Point mutations in a minibinder against a Lachnospiraceae flavodoxin family protein

The target was a flavodoxin family protein from Lachnospiraceae.

Target sequence: MKTLIIFYSYTGKTRELAQTLATKESADIIELKDQKRPSTIGAYVVGSLSAMRQKQAKLQPFQADFSAYEKIIIAMPLWAGFPAPAFNNIIPALPSGKQIEIIITSGSGNSGDTQKRVQTMLSEKSCTLVGFRDVTHISRS

Starting binder sequence: NSAGERERHKARNMELILRFNEELAELVARGDYEGAREAAERHKRRAEEIAERQDDPNVKAYIEFLDFLLEALQ

This is the structural model for those sequences.
Amino acid sequence: MKTLIIFYSYTGKTRELAQTLATKESADIIELKDQKRPSTIGAYVVGSLSAMRQKQAKLQPFQADFSAYEKIIIAMPLWAGFPAPAFNNIIPALPSGKQIEIIITSGSGNSGDTQKRVQTMLSEKSCTLVGFRDVTHISRS
Amino acid sequence: NSAGERERHKARNMELILRFNEELAELVARGDYEGAREAAERHKRRAEEIAERQDDPNVKAYIEFLDFLLEALQ
């Protein structure tokens, strides 16, 4: 099975998870990067508003041939209860018939209604949600 | 029924959270970080009151976000 991991990370925690998983799964890996790195406050306040409104991020150009993969793993941090805006750049670009795994990183490990929203989005793309994981990156809190 | 009631509460809570974040975005955009901190504190108190009465994971996630934002604004 040919697998792609595509992810966005602001603090580096989602990147660490994605890199470890890529090695374990022998997957190709693509990082989505902001055109301009926002300040921490800008990312969380303005970026969270964009995530809540399901707006796309302003990303550096990237090349992802999704059609070459049977499975796509999308890893995103959670911003104010929604995946970061880069998530919304990926979903419209998905071809039909793909197996999709979603990984959401957060402090609490609780993404609320995200799985239900993503299931609906993927069904509309004729993709199959084969896994959904909330992952905490707080080891002791 | 209680399922429909929970869905109506969740929808109202999400609308409130959106308005909270719009206010924060405006304050941050004009550089009013003291105002943003004060607003975030008010929003957190309001969200905590809701969380005492309702089991809404979106409200809990927003409280976590506000805690992080308040630390960053110090």
């Amino acid at each position: 099975m040919k697998t792609l991991i595509i992810f966005y990370s602001y603090t580096g925690k989602t990147r660490e998870l994605a890199q470890t998983l890529a090695t374990k799964e022998s997957a190709d890996i693509i990082e989505l990067k902001d055109q301009k790195r926002p300040s921490t406050i800008g990312a969380y306040v303005v970026g969270s508003l964009s995530a809540m409104r399901q707006k796309q991020a302003k990303l550096q150009p990237f090349q992802a041939d999704f059609s070459a993969y049977e499975k796509i793993i999308i890893a995103m941090p959670l911003w104010a209860g929604f995946p970061a805006p880069a998530f919304n750049n990926i979903i419209p670009a998905l071809p039909s018939g793909k197996q999709i795994e979603i990984i959401i990183t957060s402090g609490s490990g609780n993404s609320g209604d995200t799985q239900k929203r993503v299931q609906t989005m993927l069904s509309e793309k004729s993709c199959t949600l084969v896994g959904f994981r909330d992952v905490t990156h707080i080891s002791r809190s | 029924n209680s399922a429909g009631e929970r869905e109506r509460h969740k929808a109202r809570n999400m609308e409130l959270i959106l308005r909270f974040n719009e206010e924060l975005a405006e304050l941050v955009a004009r550089g009013d970080y003291e105002g943003a901190r004060e607003a975030a504190e008010r929003h957190k108190r309001r969200a905590e009151e809701i969380a005492e009465r309702q089991d809404d994971p979106n409200v809990k996630a927003y409280i976590e976000f506000l805690d992080f934002l308040l630390e960053a604004l110090q």

All structures and changes in binding described here were computed, not measured.

The first mutant, L18A, was compared with the starting binder as the reference. It shortened Leu18, which lay in the binder's first helix against target Met52. With L18A introduced, the predicted affinity fell. The mutant could not be placed reliably on the target, and alanine was probably too short to cover the methionine.

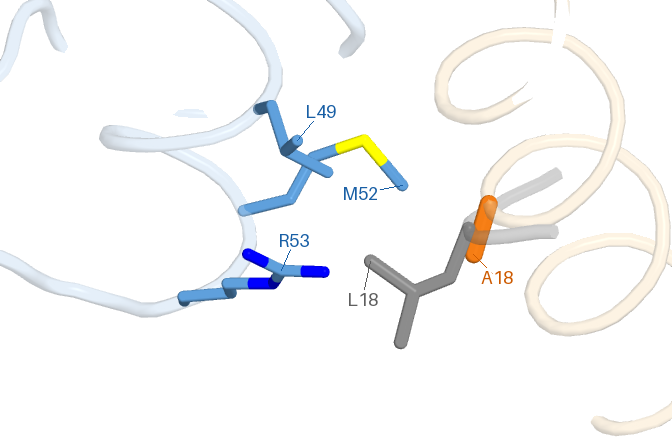
L18A near target Leu49, Met52 and Arg53, with the old side chain in gray, the new one in orange and target residues in blue, as in every close-up. Here and below, any dashes link polar atoms that lie close in one sampled model; some don't hold up in repeat predictions, and the text doesn't count them.

I17D put a charge at the adjacent binder position, where Ile17 also rested on target Met52. The predicted effect on affinity was detrimental. The binding mode was again uncertain, but a carboxylate beside a nonpolar side chain would plausibly lose water without gaining a partner.

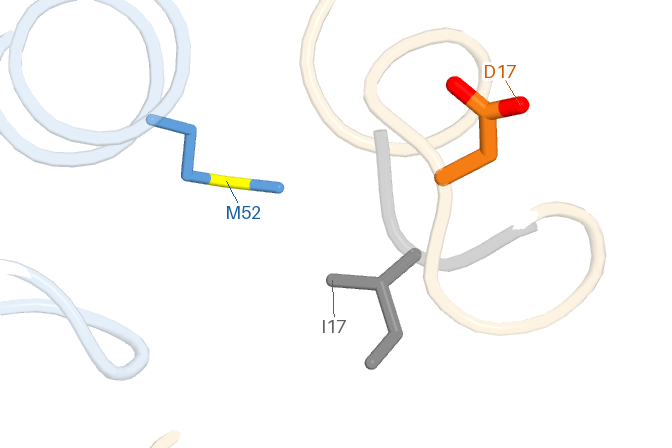
I17D beside target Met52, with the mutant laid onto the earlier design's pose.

A61I enlarged Ala61, a residue of the binder's third helix that only grazed target Gly81. This mutation greatly improved predicted binding. Ile61 reached the target loop at Asn110 and Ser111, suggesting that its branched side chain filled space that alanine had left empty. The mutant became the reference.

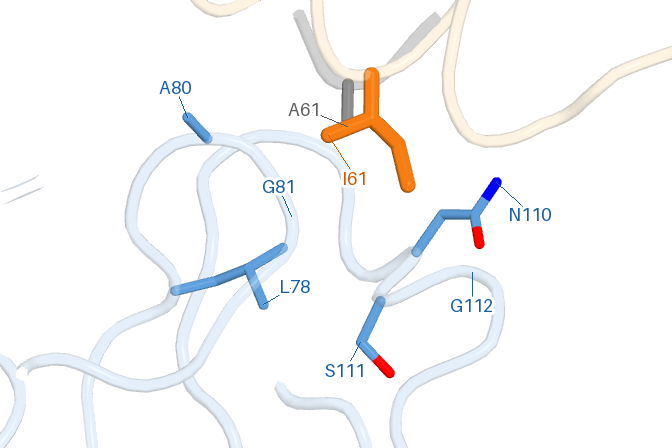
A61I among target Leu78, Ala80, Gly81, Asn110, Ser111 and Gly112.

F68M replaced Phe68, which lay against target Tyr44 further along the same helix. Predicted binding was essentially preserved. Met68 kept the contact, and binder Leu69 and Ala72 also met the tyrosine, so an aromatic ring seemed dispensable here. The reference retained phenylalanine.

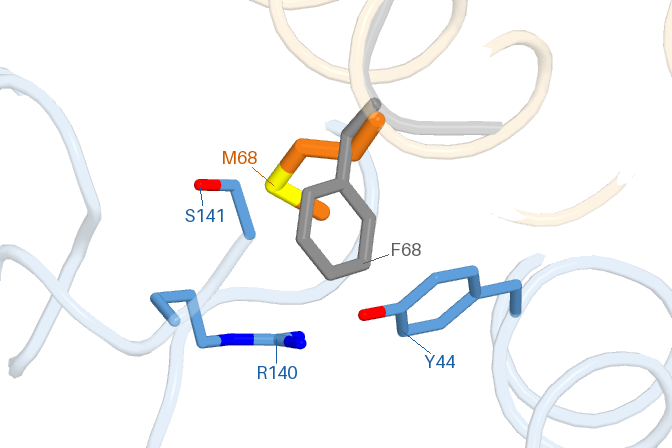
F68M with target Tyr44, Arg140 and Ser141.

V28G removed the side chain of Val28, in the first helix, which touched target Ile41 and Val45. With glycine in its place, the computed affinity fell sharply. No dependable model of the complex emerged. The mutation probably uncovered a hydrophobic patch, and glycine may also have destabilised the helix.

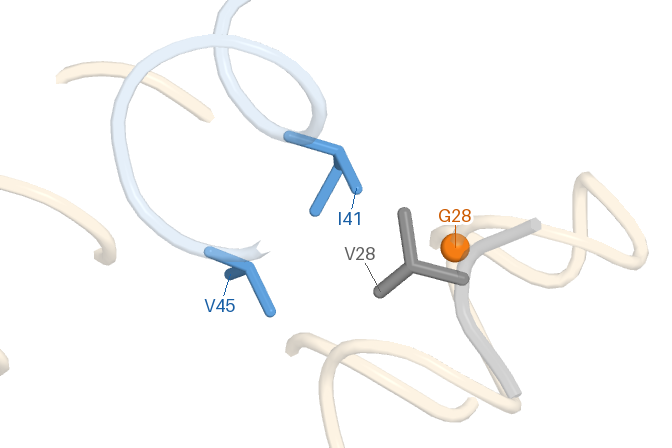
V28G opposite target Ile41 and Val45.

I17M returned to binder Ile17 and its contact with target Met52. The expected effect on affinity was beneficial. Yet Met17 only brushed Met52, and binder Tyr62 lost its contact with that residue, so the contacts did not explain the gain. Together with I17D, the result suggested a preference for an uncharged side chain here. I17M joined A61I in the reference.

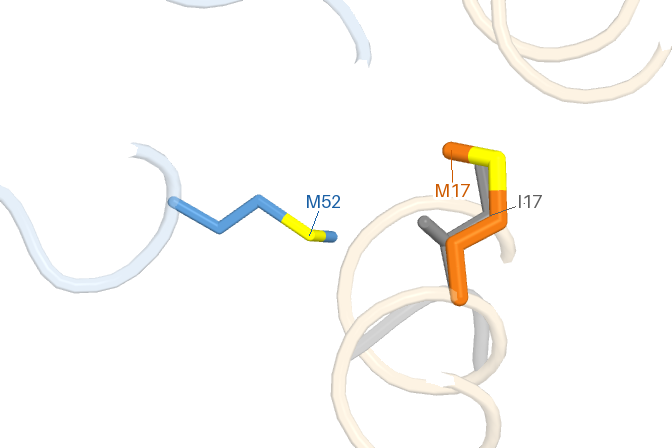
I17M beside target Met52.

E64D shortened Glu64, in the third helix, which formed a hydrogen bond with target Ser108. The mutation left predicted binding about where it was. Asp64 scarcely reached the serine, implying that the bond had contributed little, perhaps because water could replace it. Glu64 was kept.

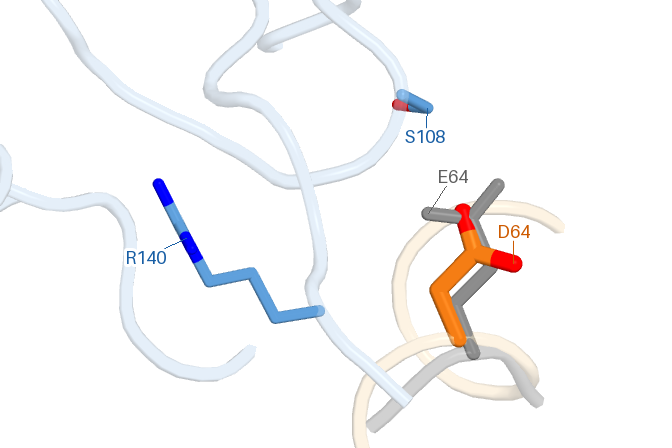
E64D near target Ser108 and Arg140.

D67E lengthened Asp67, a third-helix residue without a persistent target contact. Modelled binding was preserved. Glu67 likewise found no partner, as might be expected when the same charge is kept away from the interface, and the mutation was not adopted.

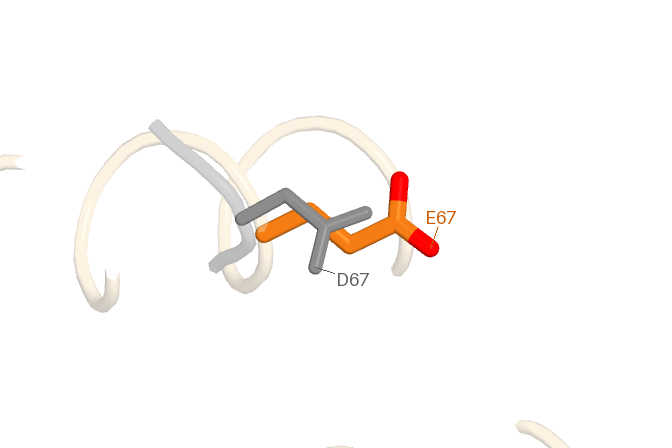
D67E, with no target residue close enough to be drawn.

V28L placed a larger side chain where binder Val28 met target Ile41 and Val45. With this mutation, the predicted affinity fell. Leu28 touched Gly42 and Val45 instead, while target Ile41 exchanged binder Leu73 for Leu69 and Ala72. The extra bulk appeared to shift the packing. Since glycine had also fared poorly, the site seemed to suit the size of valine, which was retained.

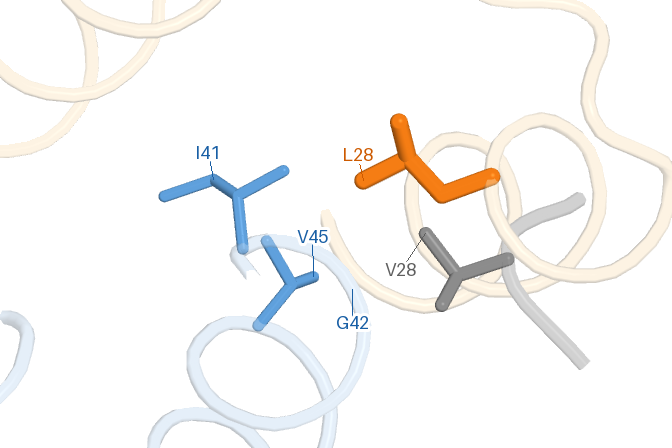
V28L with target Ile41, Gly42 and Val45.

F65Y added a hydroxyl to Phe65, whose ring projected from the third helix against target Tyr44, Ser48 and Ala80. The computed effect on affinity was favourable. Tyr65 kept those contacts and formed a hydrogen bond to the backbone of Tyr44. The gain probably came from supplying a polar partner without giving up any packing. F65Y was carried forward.

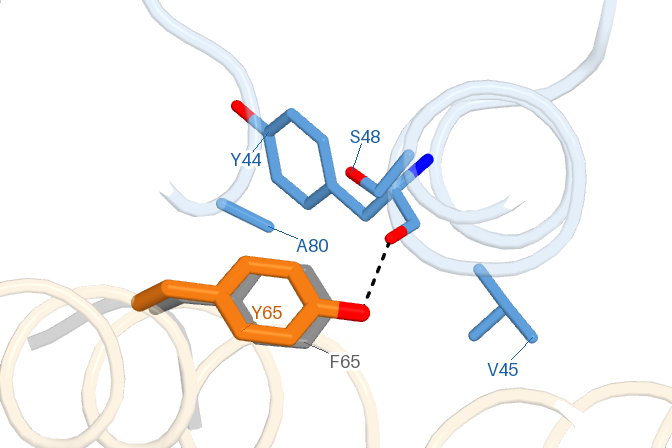
F65Y among target Tyr44, Val45, Ser48 and Ala80.

F68L revisited binder Phe68, which made no consistent target contact in the current reference. The mutation did not appreciably move predicted binding. Leu68 lightly touched target Tyr44, and binder Leu69 and Ala72 settled against it, as they had with methionine. The position apparently tolerated several hydrophobic shapes, and phenylalanine remained.

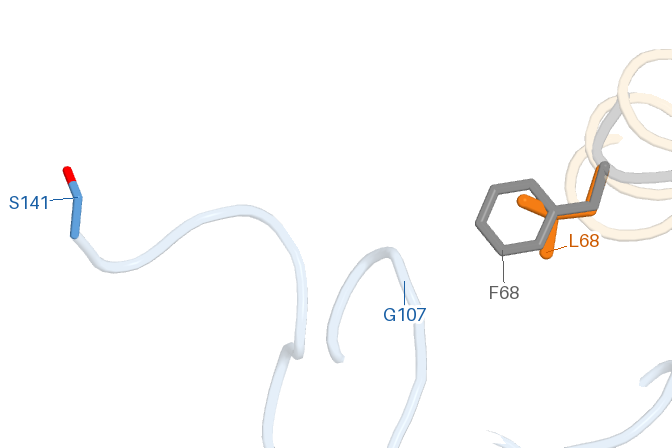
F68L near target Gly107 and Ser141.

N21Q extended Asn21, in the first helix, which in this reference lay against target Leu49 and Met52. Binding was predicted to improve. Gln21 kept both contacts and hydrogen-bonded to the backbone of Val45, as asparagine had in the starting design. Binder Tyr62 also regained contact with target Met52 and Ala80. The longer side chain may have let the amide reach the backbone more comfortably. This mutant became the reference.

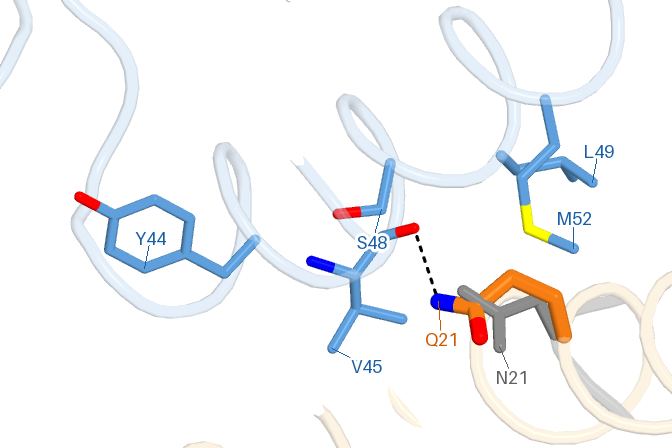
N21Q with target Tyr44, Val45, Ser48, Leu49 and Met52.

F20Y altered the neighbouring Phe20 of the binder, which had no lasting contact with the target. With tyrosine introduced, the predicted affinity held steady. Tyr20 also stayed clear of the interface, presumably leaving its hydroxyl nothing on the target to engage. The mutation was set aside.

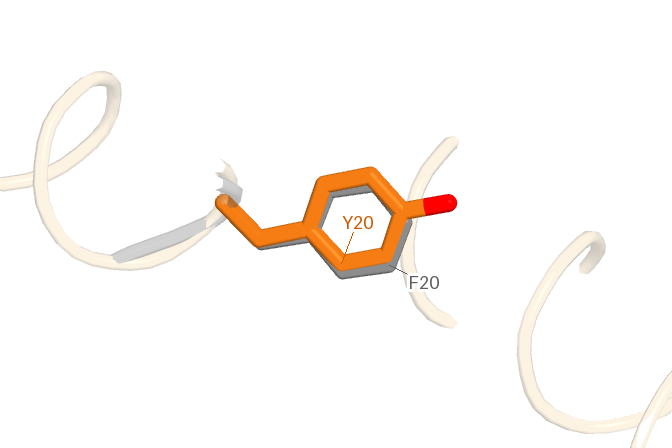
F20Y, with no target residue within drawing range.

P57D replaced Pro57, which sat at the start of the third helix against target Gly112. No clear effect on affinity was predicted. Asp57 made only glancing contact with Asn110 and Gly112, while binder Asp56 no longer lay close to the like charge of target Asp113. Lost packing and relieved repulsion may have offset each other. Proline was kept.

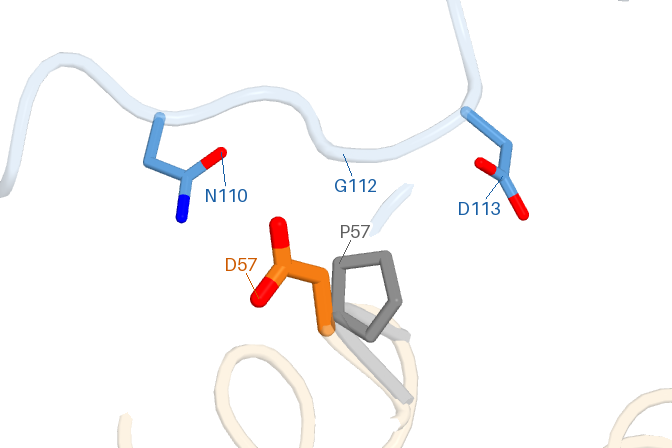
P57D near target Asn110, Gly112 and Asp113.

Y65Q removed the ring of binder Tyr65, which touched target Tyr44, Ser48 and Ala80 and bonded to the Tyr44 backbone. The mutation made little difference to computed binding. Gln65 hydrogen-bonded to Ser48 and to the backbones of Tyr44 and Ala80, and still rested on Ala80. Nearby, binder Ile61 traded target Asn110 for Leu78, and binder Tyr62 left Met52. The added polar contacts seemed to compensate for the ring, but the reference kept tyrosine.

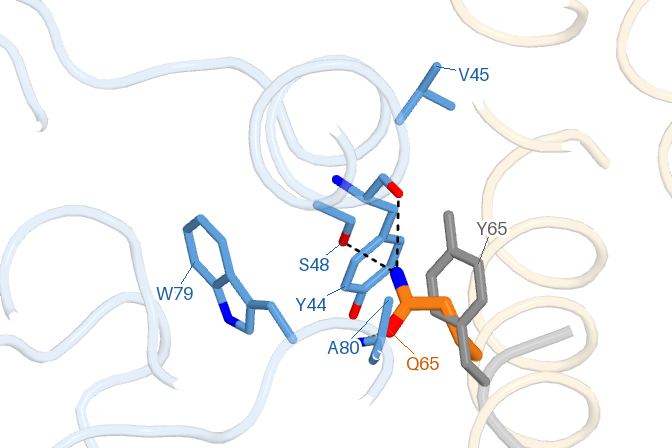
Y65Q among target Tyr44, Val45, Ser48, Trp79 and Ala80.

N58Q lengthened Asn58, near the start of the third helix, which formed hydrogen bonds with target Asp113 and Arg117. Predicted binding was maintained. Gln58 lay against Asp113 and bonded instead to its backbone and that of Gly81, apparently an even exchange. Asn58 stayed in the reference.

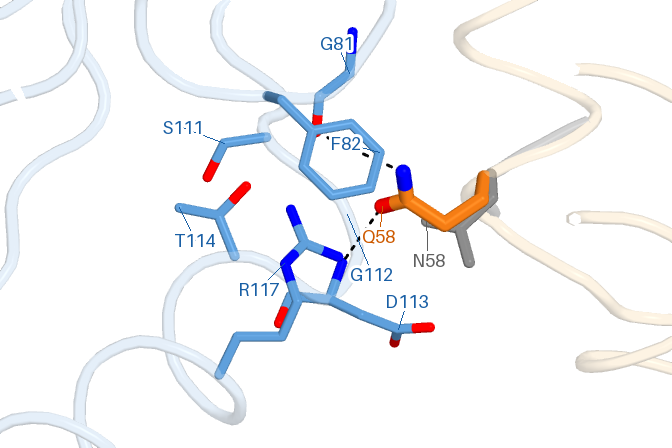
N58Q with target Gly81, Phe82, Ser111, Gly112, Asp113, Thr114 and Arg117.

Y65R introduced a long, charged residue in place of binder Tyr65, with its backbone bond to target Tyr44 and its contacts there and at Ser48 and Ala80. The modelled affinity held roughly steady. Arg65 lay along Tyr44, Trp79 and Ala80 and hydrogen-bonded to Ser48, while binder Gln21 gained a bond to the Tyr44 backbone. Like tyrosine and glutamine, but unlike phenylalanine, arginine combined packing with hydrogen bonding, which was probably what the site favoured. It was not adopted.

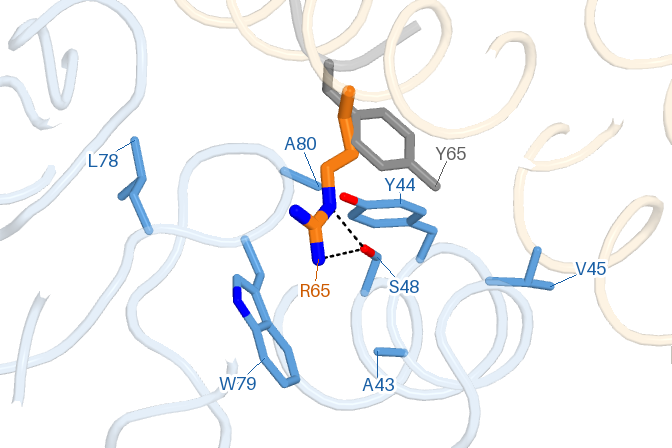
Y65R among target Ala43, Tyr44, Val45, Ser48, Leu78, Trp79 and Ala80.

The best design overall was therefore I17M/N21Q/A61I/F65Y. It was predicted to bind far better than the starting binder, and its interface was modelled with confidence.

Final binder sequence: NSAGERERHKARNMELMLRFQEELAELVARGDYEGAREAAERHKRRAEEIAERQDDPNVKIYIEYLDFLLEALQ

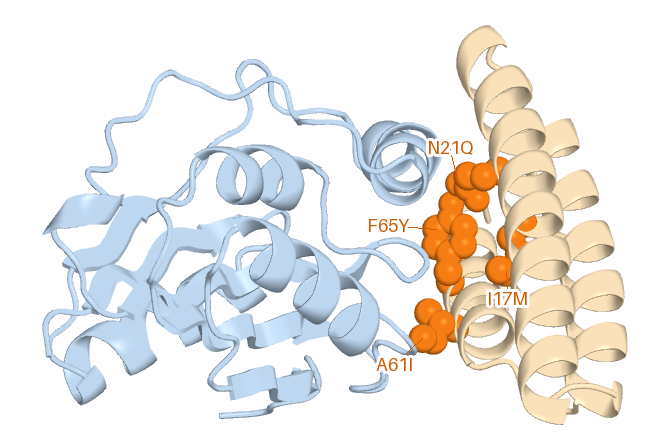
The final complex, with the target in pale blue, the binder in pale orange and the side chains that differ from the start as orange spheres.

Taken together, the predictions favoured a binder that covered the hydrophobic face of the target helix running from Ile41 to Met52. This called for valine at binder position 28 against Ile41 and Val45, leucine at 18 against Met52, and an uncharged residue at 17, where methionine did best. They also favoured filling the space beside target Asn110 and Ser111 with isoleucine at 61, which gave the largest predicted gain. Along the target helix, the preferred side chains both packed and formed hydrogen bonds: glutamine at 21, and tyrosine at 65, where glutamine or arginine served about equally well.

Binder positions 20, 57, 58, 64, 67 and 68 tolerated the substitutions tried, without predicted benefit. The changes to avoid, according to the predictions, were truncating the side chain at 18 or 28, enlarging 28 to leucine, and placing a negative charge at 17 beside target Met52.